How does a small protein hold on to a surface that is greasy in one place and charged in the next? That is the problem posed by this site on a ribosomal protein eL8/eL30/eS12/Gadd45 domain-containing protein from Clostridia. Its helices show lysines (K50, K51, K98) and glutamates (E47, E59, E97), with small nonpolar patches such as A58 and I94 between them. Nearby lie a loop with N61 and P63, a strand with V64 and V66, and the chain end at M100 and Q101. A binder has to bury the greasy parts without leaving the charged and polar ones unsatisfied.

Target: MNNKDKVLSMLGFAQKAGKLVSGESAVKAVYKKGQIYLLILADDFGENRKKFWSHIAAEDNIPVIVVSSKKELGVAVGLSPRALLGITDKQMAIAIEKYMQ

The binder is a nanobody, numbered here sequentially along its chain rather than by an antibody scheme. Every structure and every binding outcome below comes from computation; nothing was measured in a laboratory.

Starting nanobody: QVQLVESGGGLVQAGGSLRLSCAASGFTFSITNMYWYRQAPGKEREWVAAIIANAGIEEYADSVKGRFTISRDNAKNTVYLQMNSLKPEDTAVYYCYVRVEGEYWGQGTQVTVSA

Backbone model:
């Protein structure tokens, strides 16, 4: 199983465990509360949107992974295509980051 | 184990340029986001620049945008910070940073910009 497949599998687990929010509105709301520990951006998210989220996450020392596609991310979490996911559990975020090594 | 070693700091007059290097080891460099931070005397450490792996994305703090450029050389496991049009306000210790199975900082390299 390659690193992308491992990340996608963990995203499905995070969704099932209630440790993931998806979509820009939900991520923004939870981000403002300080409850995002990792951002996942689809590679086919708009370039300006990827830069925006990468910028603010870097300012706040929140890790960012750009991976897969909107379609694949949606399938991984059992939803329609998703450009942006936020991990709301610190241990889950660490586990996902580990697969990007 | 993760190691980050910065170099290239020094004393430069305002308007001058410096290029910082950070040699990295102990992790898979080519797929890892790399960051530069700095800390001026009496201030908290602040983010300067980021290069997002596999995305073609480089981002900068507003205070350095247009003057600094982050880049990487995956063959040398090295990230760079090209600093142009330096100002006295850029005086700080500059740190390379990575997050893999934890947060790792280099030892820092001093940049001093005189008026």
């Amino acid at each position: 199983m390659n690193n992308k497949d491992k990340v996608l599998s963990m995203l499905g687990f995070a969704q099932k465990a209630g440790k993931l929010v998806s979509g820009e509105s939900a991520v923004k709301a939870v981000y403002k509360k300080g409850q995002i520990y990792l951002l996942i951006l689809a590679d086919d998210f708009g370039e300006n949107r990827k830069k925006f989220w990468s910028h603010i996450a870097a300012e706040d020392n929140i890790p960012v992974i750009v991976v897969s596609s909107k379609k694949e991310l949606g399938v991984a979490v059992g939803l329609s295509p998703r450009a942006l996911l936020g991990i709301t559990d610190k241990q889950m975020a660490i586990a996902i980051e580990k697969y990007m090594q | 184990q993760v190691q980050l070693v910065e170099s290239g700091g020094g004393l430069v007059q305002a308007g001058g340029s410096l290029r910082l290097s950070c040699a990295a080891s102990g992790f898979t460099f080519s797929i890892t986001n790399m960051y530069w931070y700095r800390q001026a005397p009496g201030k908290e450490r602040e983010w300067v620049a980021a290069i997002i792996a596999n995305a073609g994305i480089e981002e900068y703090a507003d205070s350095v945008k247009g003057r600094f450029t982050i880049s990487r050389d995956n063959a040398k496991n090295t990230v760079y910070l090209q600093m142009n049009s330096l100002k006295p306000e850029d005086t700080a210790v500059y740190y390379c940073y990575v997050r893999v199975e934890g947060e790792y900082w280099g030892q820092g390299t001093q940049v001093t910009v005189s008026a």

In the starting model, binder I31 in CDR1 packs on target M100 and Q101, and the side chain of N33 hydrogen-bonds to the backbone of V64. In CDR2, E59 forms a salt bridge with K51. In CDR3, Y97 and E103 hydrogen-bond to N61, while R99 packs on P63 and pairs with E97. This is the first template, and a mutation is kept only when the model favors it.

Q: Trial 1 changes three CDR3 residues together: Y97F, R99Y and E103D. Does the loop tolerate all three?

A: No. The triple mutant is much less likely to bind, by the model, and the template stays as it is. In the template, Y97 and E103 both hydrogen-bond to N61, and R99 has its salt bridge with E97. For the mutant, the model settles on no reliable placement, so there are no new contacts to read. One likely factor is that phenylalanine lacks the hydroxyl of tyrosine and cannot repeat its hydrogen bond, but the trial cannot separate the three mutations.

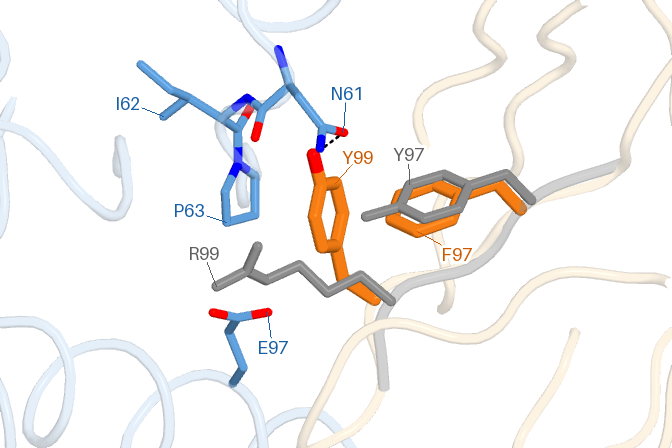
Y97F and R99Y, with target residues N61, I62, P63 and E97; the old side chains are gray, the new ones orange and the target's residues blue. In every panel, a dashed line is a polar contact in that particular model; some don't hold up in repeat predictions, and the text doesn't count them.

Q: Trial 2 touches only one of those positions, with R99K. Is one positive charge as good as another?

A: Not here: the mutant is much less likely to bind, by the model, and R99 remains. Arginine packs on P63 and forms a salt bridge with E97, whereas the lysine version again yields no dependable pose. Lysine is also positively charged, so a loss of charge cannot be the reason. The contacts do not tell us what is.

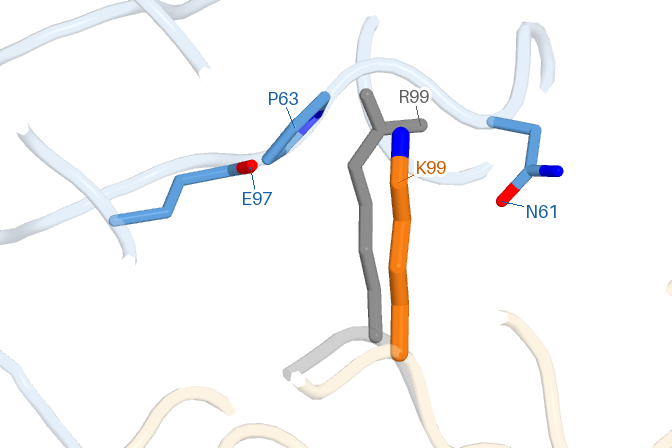
R99K in CDR3, with target residues N61, P63 and E97.

Q: Trial 3 moves to CDR1 with I31V, which trims a greasy side chain by one carbon. What can so small a mutation do?

A: A great deal, it seems. The valine version is much more likely to bind, by the model, and becomes the new template. I31 packs on M100 and Q101; V31 only grazes them. In exchange, the backbone of T28 now hydrogen-bonds to Q101, and T32 hydrogen-bonds to it as well. Perhaps these bonds to a polar residue more than repay the packing that is lost.

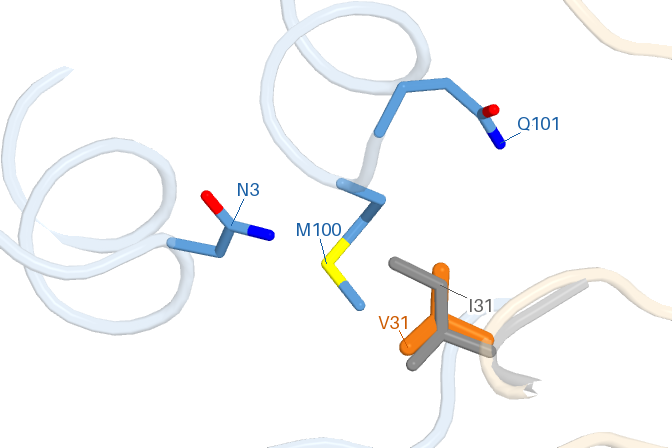
I31V in CDR1, with target residues N3, M100 and Q101.

Q: Trial 4 combines E59L in CDR2 with Y97W and R99Y in CDR3. Two charged side chains go, and two large aromatic ones arrive. Is that a fair trade?

A: By the model it is: the triple mutant is more likely to bind, and all three mutations enter the template. E59 had its salt bridge with K51 and a hydrogen bond to H55; L59 simply packs on K51 and S54. W97 still packs on N61 but no longer hydrogen-bonds to it, and Y99 packs on P63 and E97 without the salt bridge. Elsewhere, the backbone bond from E58 to K51 and the bond from E103 to N61 disappear, while the binder's own Y37 now hydrogen-bonds to N61 and to the backbone of A58. Nonpolar and aromatic packing may be making up for the lost charge pairs, though no single mutation can claim the gain.

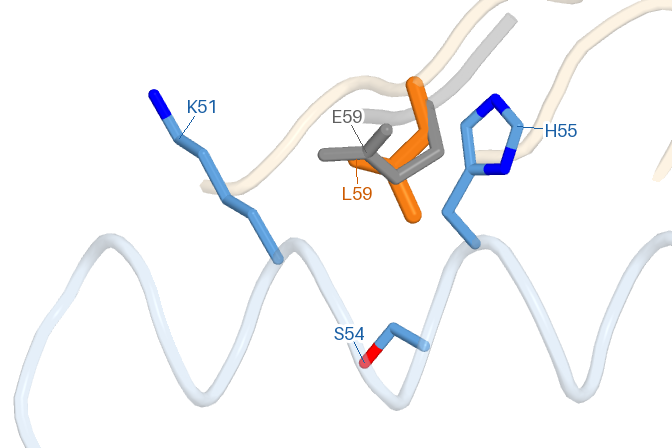
E59L in CDR2, with target residues K51, S54 and H55.

Q: Trial 5 is E103H, also in CDR3. In the current template E103 has no steady contact with the target. Can a mutation matter at such a spot?

A: Yes, H103 makes the design more likely to bind, by the model, and it joins the template. The histidine itself makes only light contact with N61 and P63. Further off, the side chain of N54 gains a hydrogen bond to the backbone of V66. Histidine carries less negative charge than glutamate, which may suit the site, but contacts this slight explain only part of the result.

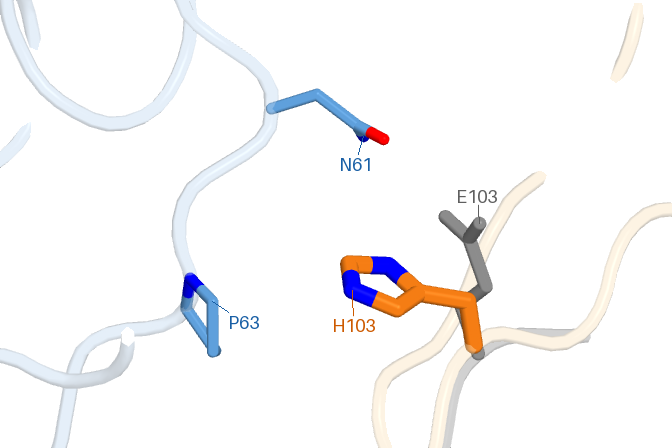
E103H in CDR3, with target residues N61 and P63.

Q: Trial 6 brings N54S and L59N in CDR2 together with Y99W in CDR3. Will a bigger aromatic and more polar neighbors help?

A: The combination is much less likely to bind, by the model, so the template holds. Yet the direct contacts look rich. S54 keeps the hydrogen bond to the backbone of V66, N59 gains one to the backbone of K51, and W99 packs on A93 and I94 as well as P63 and E97. What goes missing is the packing of W97 on P63. More contacts, evidently, need not mean stronger predicted binding, and three simultaneous mutations leave the cause open.

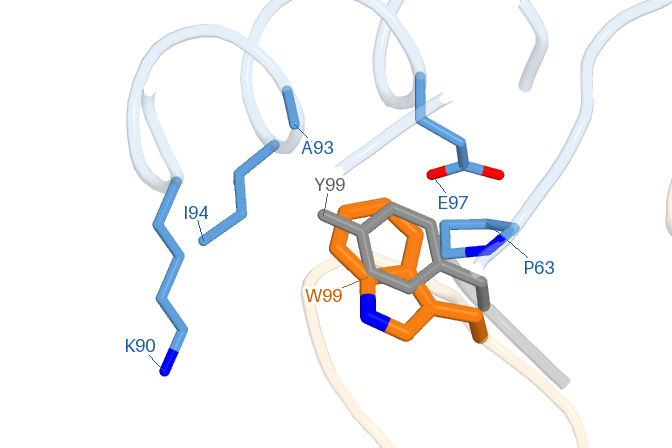
Y99W in CDR3, with target residues P63, K90, A93, I94 and E97.

Q: Trial 7 spreads its mutations over all three loops: N33G, L59P and V100E. How much change can the interface absorb?

A: Not this much. The mutant is much less likely to bind, by the model, and none of the three is kept. In the template, the side chain of N33 bonds to the backbone of V64, L59 packs on K51 and S54, and V100 packs on Q101. The mutant has no trustworthy pose to compare. Glycine has no side chain with which to replace the bond from N33, which may contribute, but the other two mutations are just as much under suspicion.

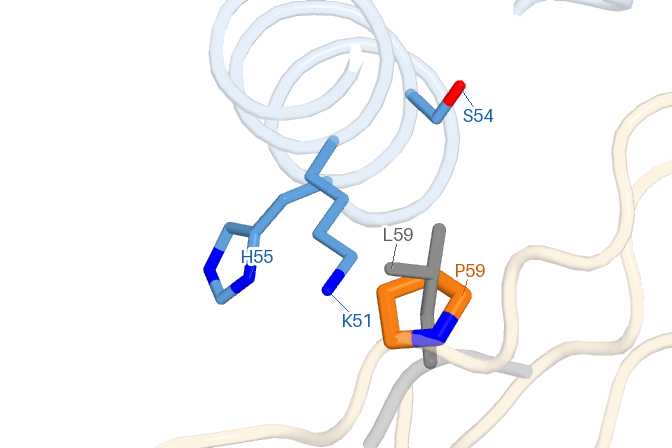
L59P in CDR2, with target residues K51, S54 and H55.

Q: Trial 8 tests position 99 alone, with Y99I. Is any bulky nonpolar side chain enough there?

A: Isoleucine leaves the design much less likely to bind, by the model, and Y99 stays. Curiously, I99 packs on the same two residues as the tyrosine, P63 and E97. The losses lie elsewhere: N54 gives up its bond to the backbone of V66, W97 no longer packs on P63, and I57 shifts from E47 toward K50. The drop may reflect these neighbors more than the contacts of residue 99 itself.

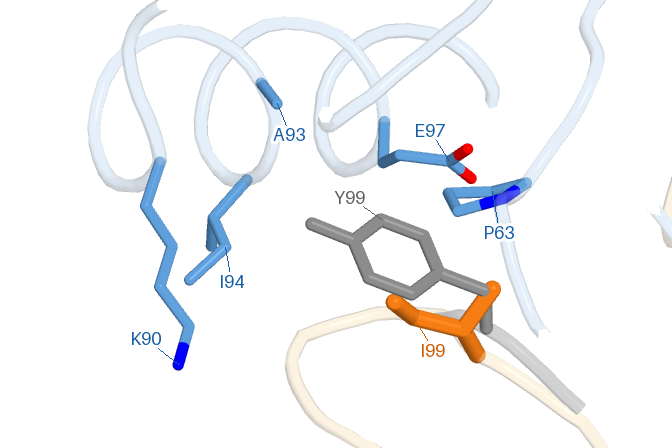
Y99I in CDR3, with target residues P63, K90, A93, I94 and E97.

Q: Trial 9 returns to CDR1 with T28P. The residue sits at the edge of the interface; does its backbone matter?

A: It appears to, since proline makes the design less likely to bind, by the model, and T28 is retained. The backbone of T28 hydrogen-bonds to Q101, while P28 only packs on it. The bond from T32 to Q101 goes too, as does the packing of V100 there. Proline's ring constrains the backbone, a plausible reason for losing a bond that the backbone makes.

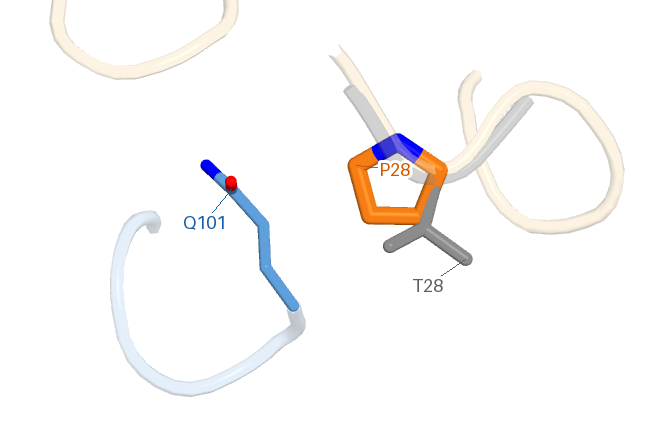
T28P in CDR1, with target residue Q101.

Q: Trial 10 joins I57L in CDR2 with Y99R and H103E in CDR3. Can charge be put back into this loop?

A: The result is much less likely to bind, by the model, and the template is unchanged. R99 does regain a salt bridge with E97, and it hydrogen-bonds to the backbone of the target's Y37. L57 packs on K50 and K51 where I57 packs on E47 and K51, and E103 merely brushes N61. Against this, W97 loses P63, I52 loses S54, and the backbone bond from E101 to E97 is gone. The new charge pair may not cover those losses, but the mutations came as a set.

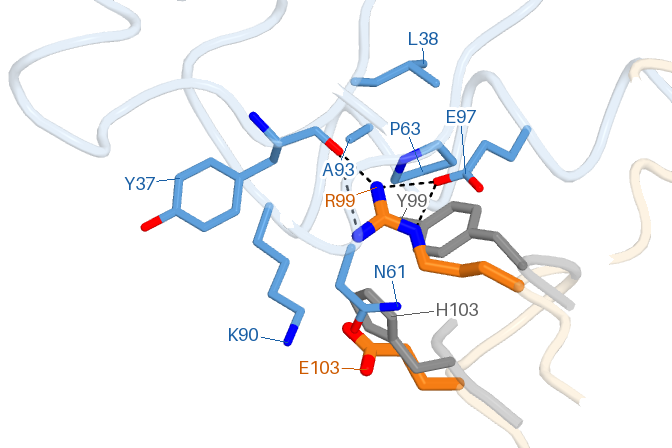
Y99R and H103E in CDR3, with target residues Y37, L38, N61, P63, K90, A93 and E97.

Q: Trial 11 is Y99S. What happens when a large aromatic gives way to a small polar residue?

A: Very little: the serine version is about as likely to bind, by the model, and with no clear gain the template keeps Y99. S99 still packs on P63 and now hydrogen-bonds to E97. The packing of I52 on S54 and the backbone bond from E101 to E97 are lost. A polar partner for the charged E97 may offset the smaller contact area.

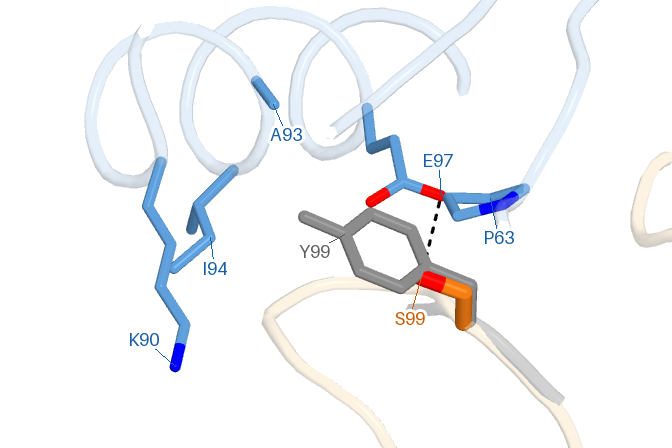
Y99S in CDR3, with target residues P63, K90, A93, I94 and E97.

Q: Trial 12 is G102S, which gives a side chain to a CDR3 residue that had none. Is there room for it?

A: Apparently not, as the mutant is much less likely to bind, by the model, and G102 stays. The glycine only skims I94, and the serine has no steady contact at all. Once more N54 loses its bond to the backbone of V66, and W97 its packing on P63. Even a small added side chain may disturb the loop that positions W97.

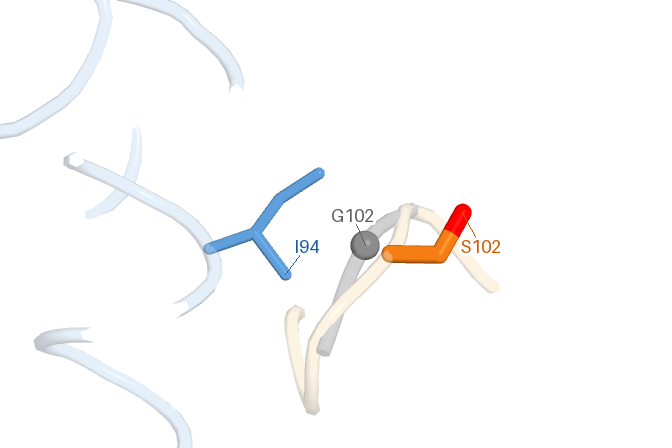
G102S in CDR3, with target residue I94.

Q: Trial 13 takes Y99R by itself, without the companions it had before. Does arginine do better alone?

A: It does not; the design is again much less likely to bind, by the model, and the template stands. R99 packs on P63 and E97 and adds a salt bridge with E97, so its own contacts look better than the tyrosine's. But N54 loses V66, and W97 loses P63. A matching charge, it seems, cannot compensate for those neighbors.

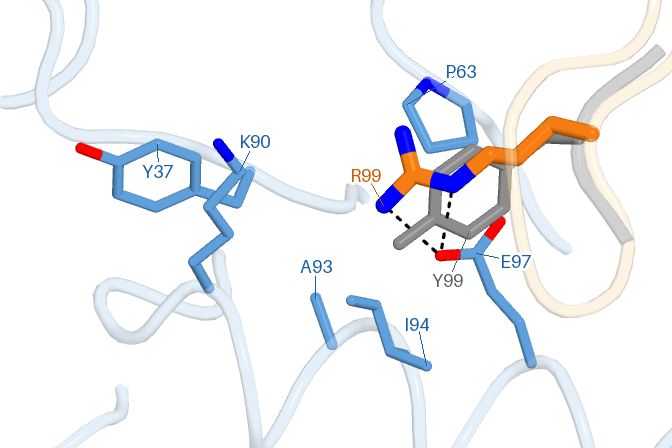
Y99R in CDR3, with target residues Y37, P63, K90, A93, I94 and E97.

Q: Trial 14 goes back to CDR1 with T28I. Proline failed to improve this position; what of a side chain that is greasy but not a ring?

A: Isoleucine comes out about as likely to bind, by the model, so T28 remains. The backbone bond to Q101 survives, and the new side chain also packs on that residue. Because the backbone makes the bond, it may depend little on which side chain is attached.

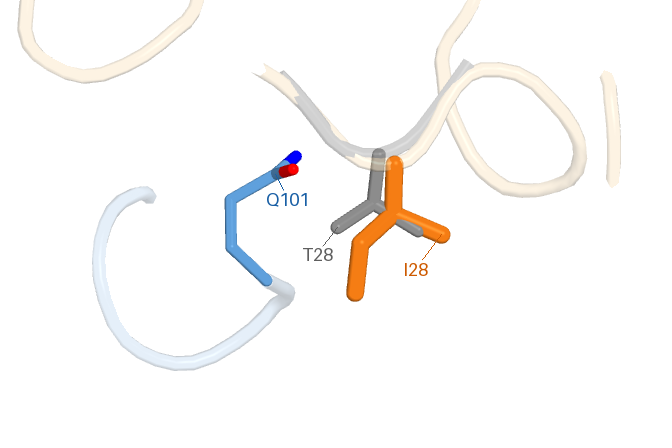
T28I in CDR1, with target residue Q101.

Q: Trial 15 is Y99G, which removes the side chain altogether. Is anything needed at position 99?

A: Something is, by the model: the glycine version is less likely to bind, and Y99 is kept. G99 scarcely contacts P63 and E97, where the tyrosine packs on both. H103 gains a hydrogen bond to N61, but that does not rescue the design. With no side chain, glycine has little to offer either residue.

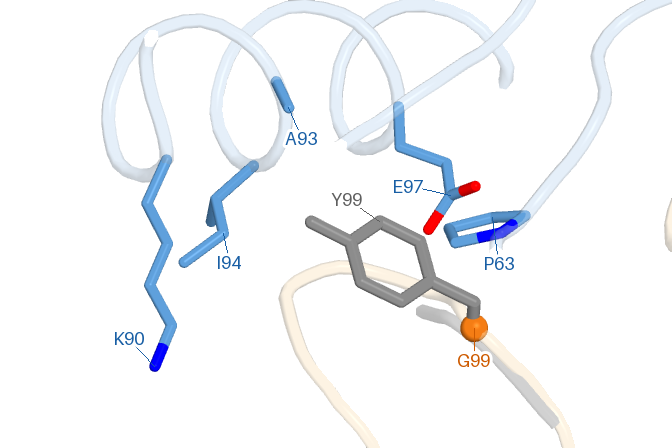
Y99G in CDR3, with target residues P63, K90, A93, I94 and E97.

Q: Trial 16 is E101D, which keeps the negative charge and shortens the arm that carries it. Does length matter?

A: It seems so: aspartate makes the design less likely to bind, by the model, and E101 stays. E101 packs on K98, and its backbone hydrogen-bonds to E97. D101 has neither contact and only lightly meets I94, while N54 loses its bond to the backbone of V66. The shorter side chain may not reach K98 as well.

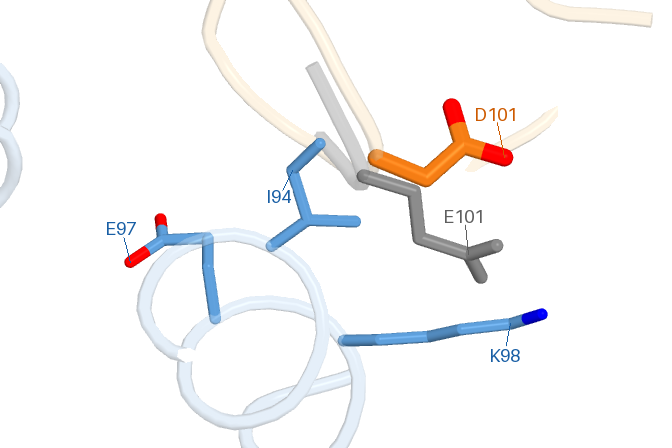
E101D in CDR3, with target residues I94, E97 and K98.

Q: Trial 17 sets I57Y and L59A in CDR2 beside Y99W in CDR3. Can more aromatic surface make up for a smaller residue 59?

A: The trio is much less likely to bind, by the model, and the template is kept. I57 packs on E47 and K51, L59 on K51 and S54, and Y99 on P63 and E97. The mutant offers no reliable pose, so the contacts cannot say which of the three does the harm.

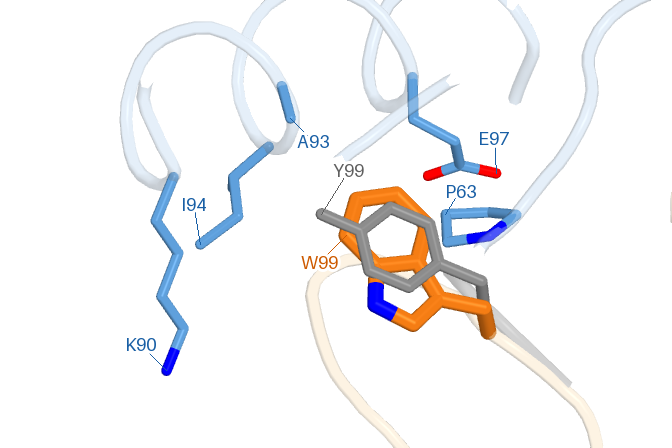
Y99W in CDR3, with target residues P63, K90, A93, I94 and E97.

The best design overall is therefore the template reached with E103H. It carries I31V, E59L, Y97W, R99Y and E103H, and it is much more likely to bind than the starting nanobody, by the model.

Final nanobody: QVQLVESGGGLVQAGGSLRLSCAASGFTFSVTNMYWYRQAPGKEREWVAAIIANAGIELYADSVKGRFTISRDNAKNTVYLQMNSLKPEDTAVYYCWVYVEGHYWGQGTQVTVSA

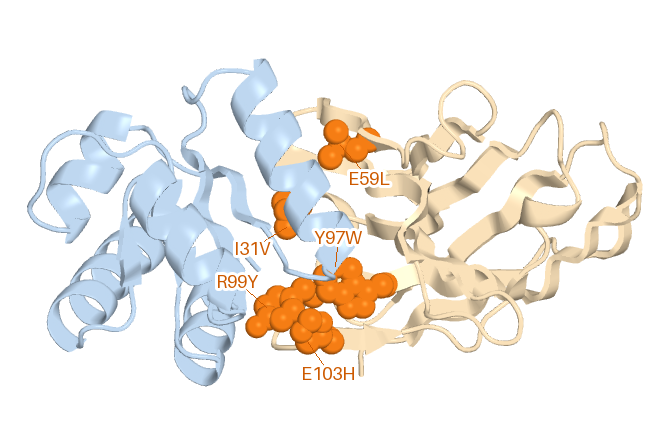
The whole final complex, with the target in pale blue, the binder in pale orange, and the side chains that differ from the start as orange spheres.

What, then, does this target want from a binder? At P63 and N61, the predictions favor a broad aromatic, W97, though it arrived together with other mutations. Whenever a readable model loses the packing of W97 on P63, predicted binding falls sharply, so that contact deserves protection. Beside it, position 99 is subtle: tyrosine and serine do about equally well, glycine is worse, and isoleucine and arginine are much worse. Tryptophan there appears only in failed combinations. A salt bridge with E97 is no guarantee of success.

Around that pair, keep G102 bare and E101 long enough for K98. H103 is favored over glutamate, although its contacts are light. At Q101, a small V31 is strongly favored over isoleucine, and residue 28 should leave its backbone free to bond: threonine or isoleucine, not proline. On the helix at K51 and S54, a greasy L59 belongs to the best design, while asparagine, proline and alanine were tried only in failing groups, so their own effects remain unknown. Polar N33 and N54 are worth keeping for their side-chain bonds to the backbones of V64 and V66, though neither was tested alone. Above all, judge a mutation by what its neighbors lose as well as by what it touches.